Mutating a minibinder against a Kazal-like domain-containing protein

The target was a Kazal-like domain-containing protein from Sophophora.

Target sequence: MKLIILIAFLALLNLAKSQNCNNDCSRIGINFLCGKTVRNGREIRCTYRNPCEMHLHACQKREEWRKDTTGRCTRDSEECRR

Starting binder sequence: SLDEFLKKIFEKELRATVKEIIKNFAQNNLPYDEDSEEYKKIVKELKKIGEKIIKIVIKIFEFFLKLFD

All structures and binding outcomes described here were computed predictions, not measurements.

1. The first design carried N24Y, in the binder's first helix, and predicted binding was greatly reduced. Asn24 had rested against target Gln19, whereas the tyrosine variant could not be placed reliably on the target. A bulky aromatic ring may not have fitted where a small amide did. The starting design remained the parent sequence, the one on which new mutations were made.

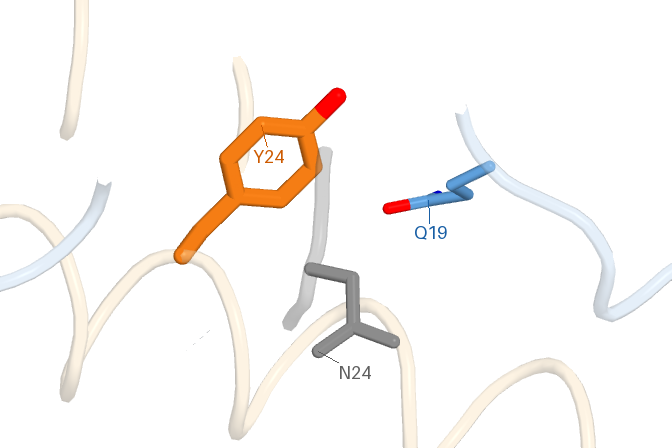
N24Y overlaid on the earlier pose near target Gln19, with the old side chain gray, the new one orange and the target blue. Only one of the repeated predictions is pictured each time, with dashes for its possible hydrogen bonds; the text goes by what most predictions agree on, which may be fewer bonds.

2. Combining K23Y in the first helix with L65Q in the second gave a design predicted to bind more weakly, and it was set aside. Binder Lys23 had formed a salt bridge with target Glu64, and Leu65 had lain against target Lys2 and Ile5. With no dependable pose for the variant, the loss could have come from the missing charge pair, the missing nonpolar contact, or both.

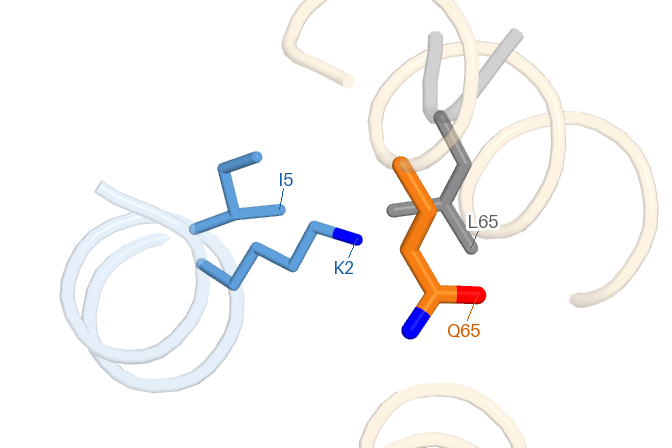
L65Q with target Lys2 and Ile5.

3. The first-helix mutation F10Q came out behind in the prediction and was dropped. Phe10 had packed against target Phe9 and Leu13, on a hydrophobic helix face. The variant's placement was uncertain, but a polar amide would plausibly be costly to bury among side chains that offer it no hydrogen bonds.

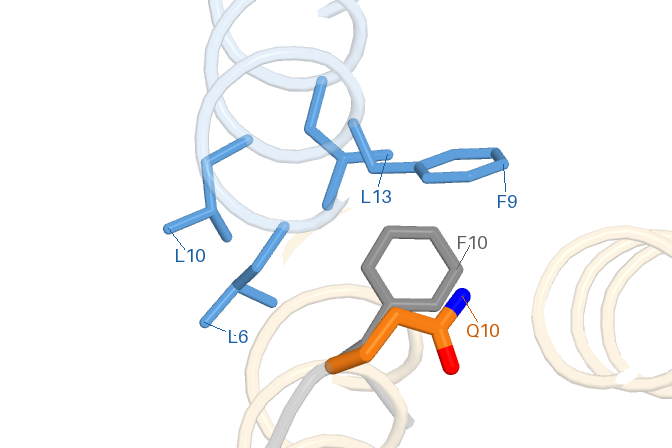
F10Q with target Leu6, Phe9, Leu10 and Leu13.

4. With E13Q, about a turn further along, predicted binding was essentially unchanged. Glu13 had touched target Leu10, and the glutamine touched both Leu10 and Leu13 of the target. These contacts probably relied on the carbon stem common to both side chains, with little need for the charge. The parent sequence was kept.

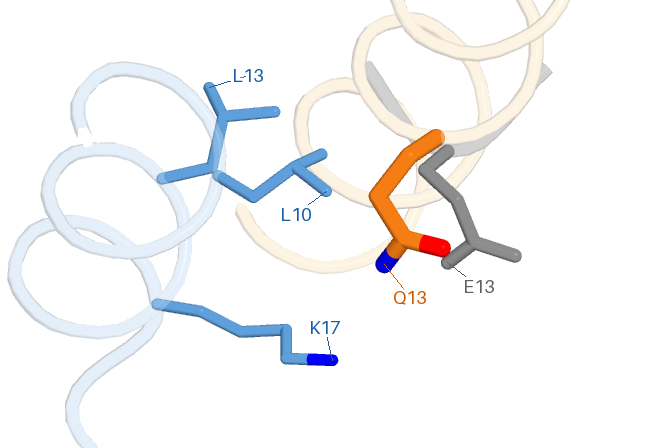
E13Q beside target Leu10, Leu13 and Lys17.

5. Pairing E13Q with L65E produced a design far inferior by the score, which was discarded. No trustworthy pose emerged. Since E13Q alone had been neutral, the likelier cause was the replacement of binder Leu65. Glutamate might seem a good partner for target Lys2, but the leucine had also covered target Ile5, a poor neighbour for a charged group.

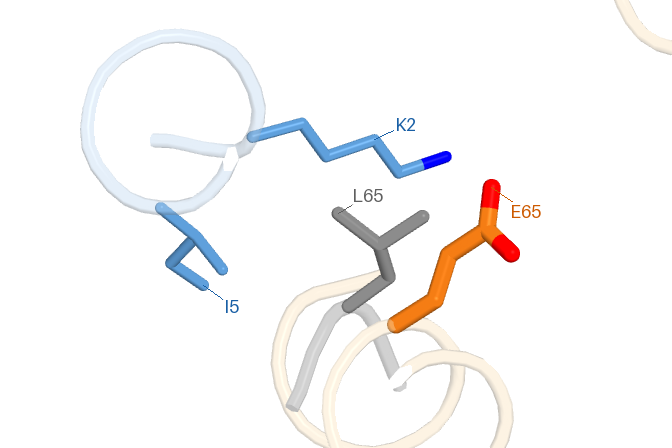
L65E with target Lys2 and Ile5.

6. F10L finished about level with the parent sequence in the prediction and was not adopted. Where phenylalanine had met target Phe9 and Leu13, leucine met Leu6 and Phe9, and binder Val57 also came against target Phe9. Set beside the glutamine result, this suggested that position 10 needed hydrophobic character but could do without an aromatic ring.

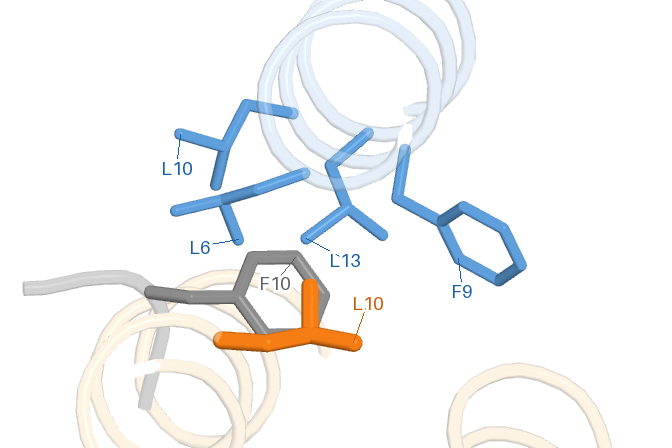
F10L among target Leu6, Phe9, Leu10 and Leu13.

7. The design with F10H and F68Q was predicted to bind much more weakly and was not pursued. Binder Phe10 had covered target Phe9 and Leu13, while Phe68, at the end of the second helix, had covered target Met1, Lys2 and Ile5. Making both positions more polar probably undermined the hydrophobic face, although the complex was too uncertain to interpret and neither mutation was tested alone.

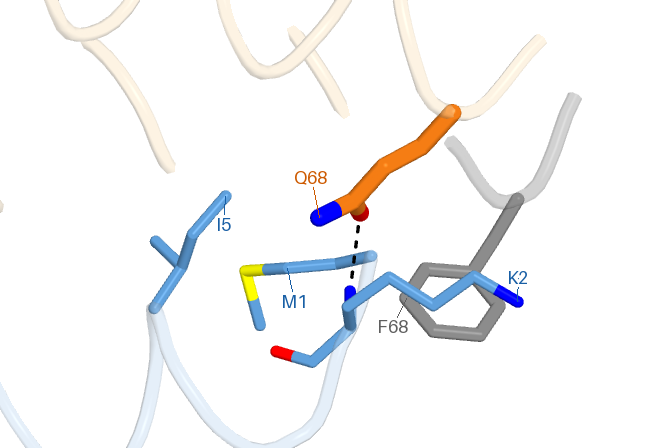
F68Q near target Met1, Lys2 and Ile5.

8. N24Q and F25Y, neighbours in the first helix, together left predicted binding about the same. Gln24 only grazed target Gln19, against which the asparagine had packed. Position 25 made no lasting target contact with either ring, which may explain why the added hydroxyl was tolerated. Neither mutation was carried forward.

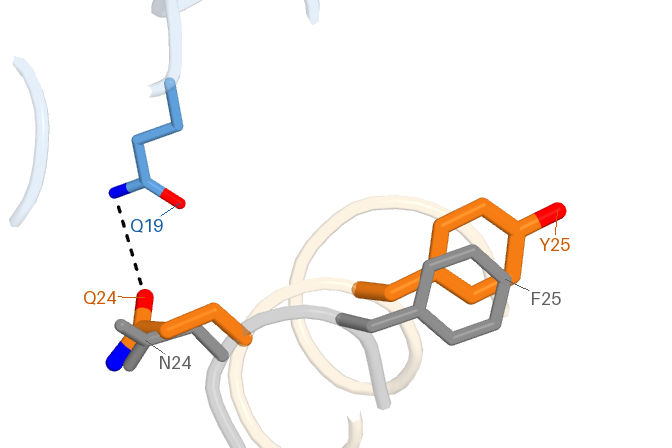
N24Q and F25Y with target Gln19.

9. Predicted binding was sharply reduced by L14E, so the parent sequence stayed as it was. Leu14, in the binder's first helix, had sat against target Leu13, and the variant found no convincing position on the target. A carboxylate gives up water reluctantly, so it was probably ill suited to replace one half of a leucine pair.

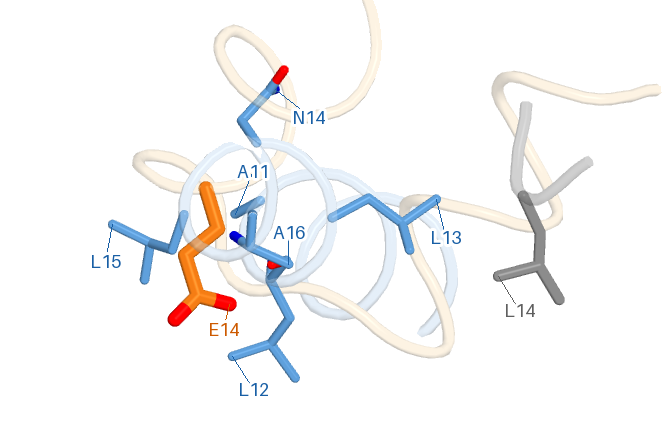
L14E overlaid on the earlier pose, with target residues Ala11 through Ala16.

10. D33Y, in the loop following the first helix, improved predicted binding. Asp33 had contacted only target Lys67, with which it formed a salt bridge. Tyrosine gave up that charge pair but packed against target Asn31, Leu33, Pro51, Lys67 and Thr70, and it hydrogen-bonded to Asn31 and the backbone of Phe32. A broad ring with a polar tip apparently suited this mixed surface. This design became the parent sequence.

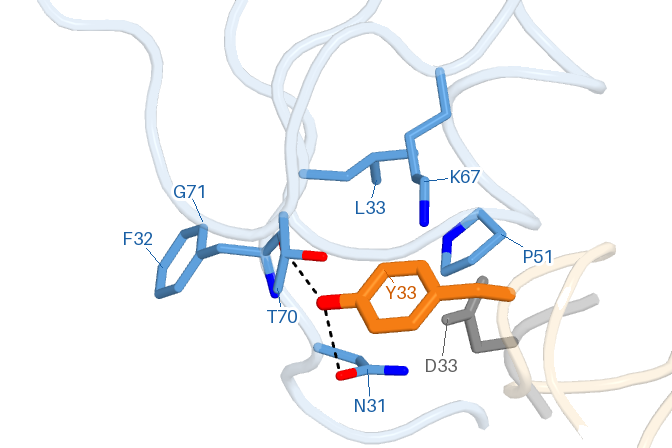
D33Y with target Asn31, Phe32, Leu33, Pro51, Lys67 and Thr70.

11. Adding E20V in the first helix put the design ahead in the prediction. Glu20 had made no consistent target contact, and valine merely brushed target Lys17, so the contacts did not explain the gain. The mutation joined D33Y in the parent sequence.

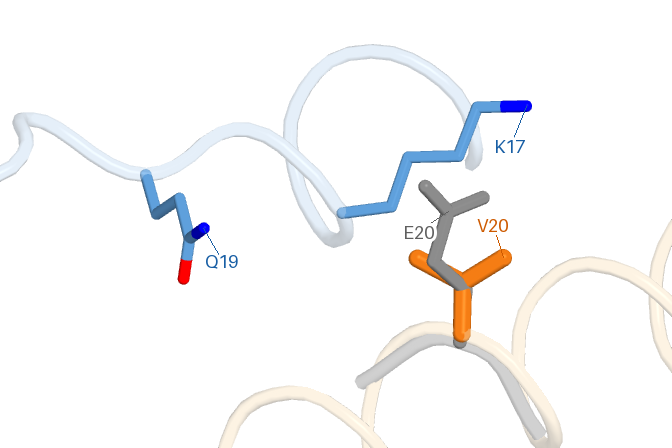
E20V near target Lys17 and Gln19.

12. D3S, near the binder's amino terminus, was inferior by the score and was not kept. Asp3 had formed a salt bridge with target Lys2, which serine replaced with a hydrogen bond. The contact survived without the opposing charge, suggesting that electrostatic attraction mattered here.

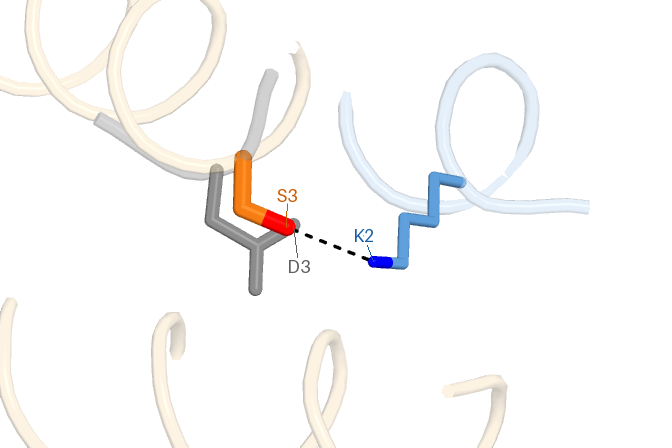
D3S beside target Lys2.

13. The second-helix mutation F64Y made no appreciable difference to predicted binding. Both rings lay against target Ile5 and Phe9, so the ring seemed to do the work while the hydroxyl neither helped nor hindered. The parent sequence retained Phe64.

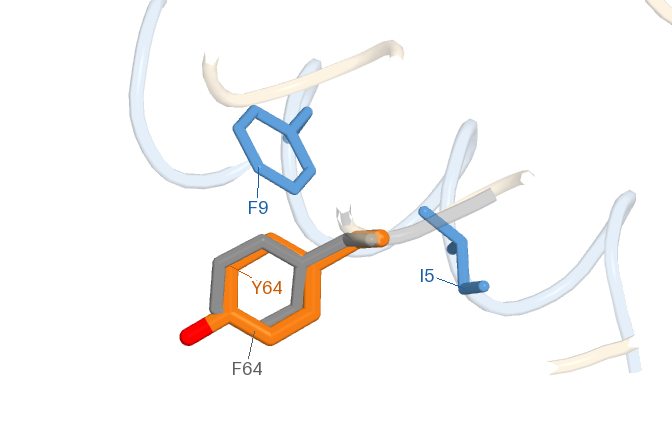
F64Y with target Ile5 and Phe9.

14. A design combining L14A with the loop mutation L30V was predicted to bind more weakly and was dropped. Ala14 still reached target Leu13, but Val30 lost the glancing contact that leucine had made with target Ile28. Binder Tyr33 gained a hydrogen bond to the backbone of target Asn31. Both mutations trimmed hydrophobic surface, which may have outweighed that bond, though their effects could not be separated.

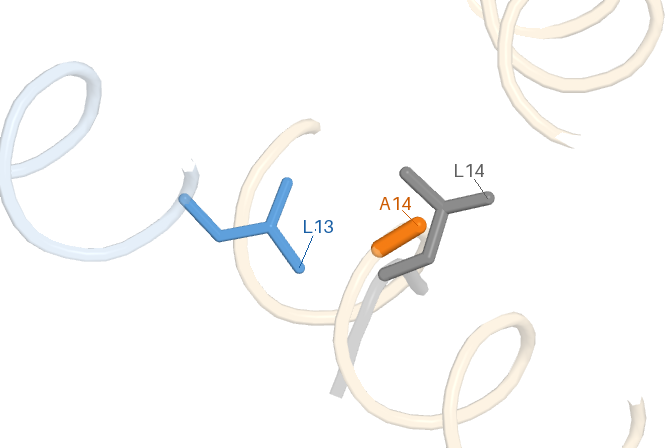
L14A beside target Leu13.

15. With F10M and N28Y, both in the first helix, predicted binding was greatly improved. Met10 kept the phenylalanine's contacts with target Phe9 and Leu13 and added Leu6. Asn28 had hydrogen-bonded to target Gln19 and touched Asn23, whereas Tyr28 lay against target Asn23, Cys52, His55 and Leu56 and hydrogen-bonded to the His55 backbone. The ring's reach onto another target helix was a plausible source of the gain, but the flexible, nonpolar methionine may also have contributed. Both entered the parent sequence.

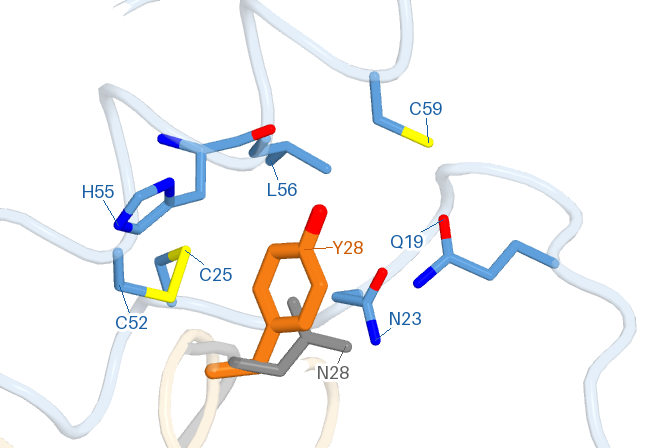
N28Y with target Gln19, Asn23, Cys52, His55 and Leu56.

16. The double reversion Y28N and Y33D came out far behind in the prediction. Asn28 made hydrogen bonds to target Gln19 and Asn23 but no longer reached the helix bearing His55, and Asp33 was left with a salt bridge to target Lys67. Binder Pro31 also lost its backbone hydrogen bond to target Asn31. Small polar groups apparently could not replace the rings' broad contacts, and both tyrosines stayed.

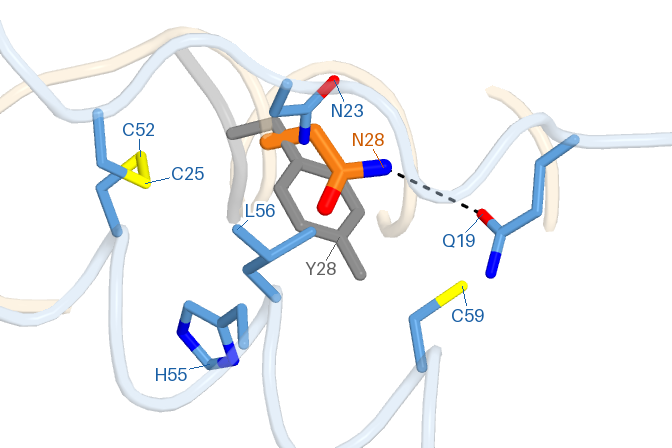
Y28N with target Gln19, Asn23, Cys52, His55 and Leu56.

17. E34N, in the loop, was far inferior by the score and was rejected. Glu34 had hydrogen-bonded to target His55, while the shorter, neutral asparagine found no stable partner. Binder Tyr28 also lost its contacts with target Cys52, Leu56 and the His55 backbone, and met Gln19 instead. Binder Pro31 and Tyr32 newly touched target Cys52 and Ile28, respectively. These shifts suggested that Glu34 helped to position the surrounding interface.

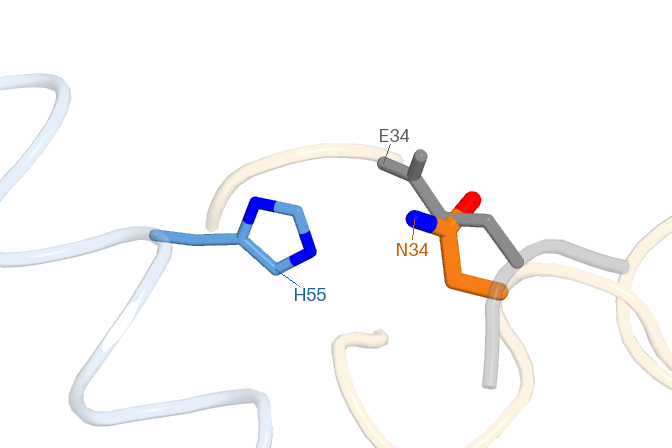
E34N beside target His55.

18. The Y33F design was predicted to bind far more weakly, so the tyrosine was retained. Phenylalanine packed against the same target residues but lacked the hydrogen bonds to target Asn31 and the Phe32 backbone. Firmer contact between binder Val20 and target Lys17 did not compensate. Because the two side chains differ only by a hydroxyl, this comparison pointed to its hydrogen bonds as a major contribution.

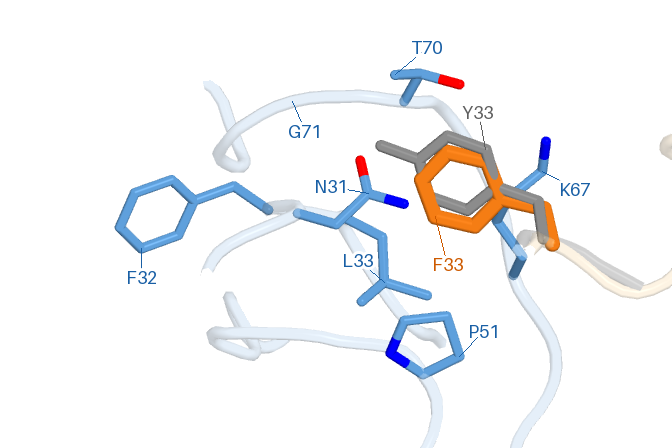
Y33F with target Asn31, Phe32, Leu33, Pro51, Lys67 and Thr70.

19. N24Q on its own left predicted binding effectively unchanged and was not adopted. Asn24 had both touched and hydrogen-bonded to target Gln19. Glutamine still touched it but bonded to the backbone of target Lys17, while binder Val20 and Asp35 gained packing against target Lys17 and Lys67, respectively. One amide seemed to serve about as well as the other.

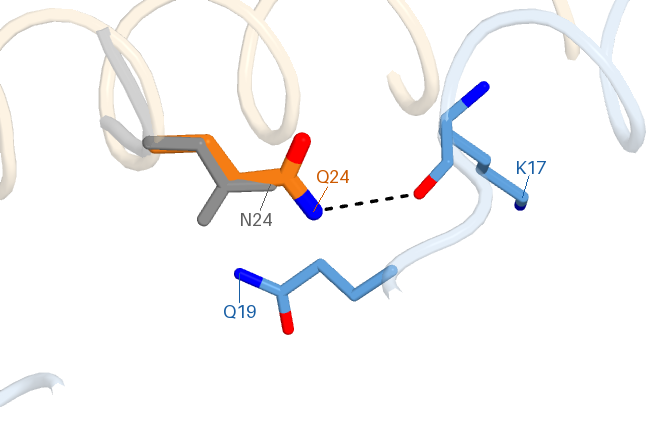
N24Q with target Lys17 and Gln19.

The best design overall was design 15, which carried F10M, E20V, N28Y and D33Y. It was predicted to bind far more tightly than the starting design, and its interface was modelled with confidence.

Final binder sequence: SLDEFLKKIMEKELRATVKVIIKNFAQYNLPYYEDSEEYKKIVKELKKIGEKIIKIVIKIFEFFLKLFD

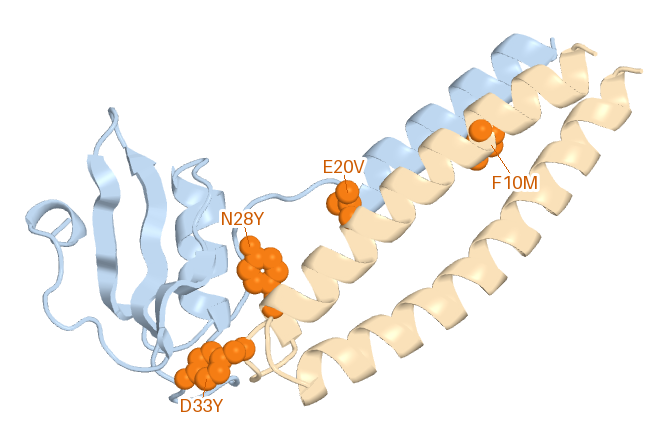
The final complex, with the target pale blue, the binder pale orange and the side chains that differ from the start as orange spheres.

Along the target's amino-terminal helix, the predictions favored a hydrophobic binder face. Met10 and Leu14, together with Ile9, Ile60, Phe61, Phe64, Leu65 and Phe68, covered target Ile5, Leu6, Phe9 and Leu13. Leucine at position 10 and tyrosine at 64 were tolerated, but every design with a polar or charged replacement at 10, 14, 65 or 68 fell behind, though the last two positions were changed only in combinations. Beside target Lys2, an acidic residue at binder position 3 was preferred to serine.

Around the binder's loop, the predictions favored side chains that combined reach with hydrogen bonding: tyrosine at 33 for target Asn31 and Phe32, glutamate at 34 for target His55, and probably tyrosine at 28 against target Cys52, His55 and Leu56. Position 24 accepted either amide, and valine was preferred to glutamate at 20 for reasons the contacts left unclear. The changes to avoid in this region were a bulky ring at 24, removal of the hydroxyl at 33, and a shorter, uncharged side chain at 34.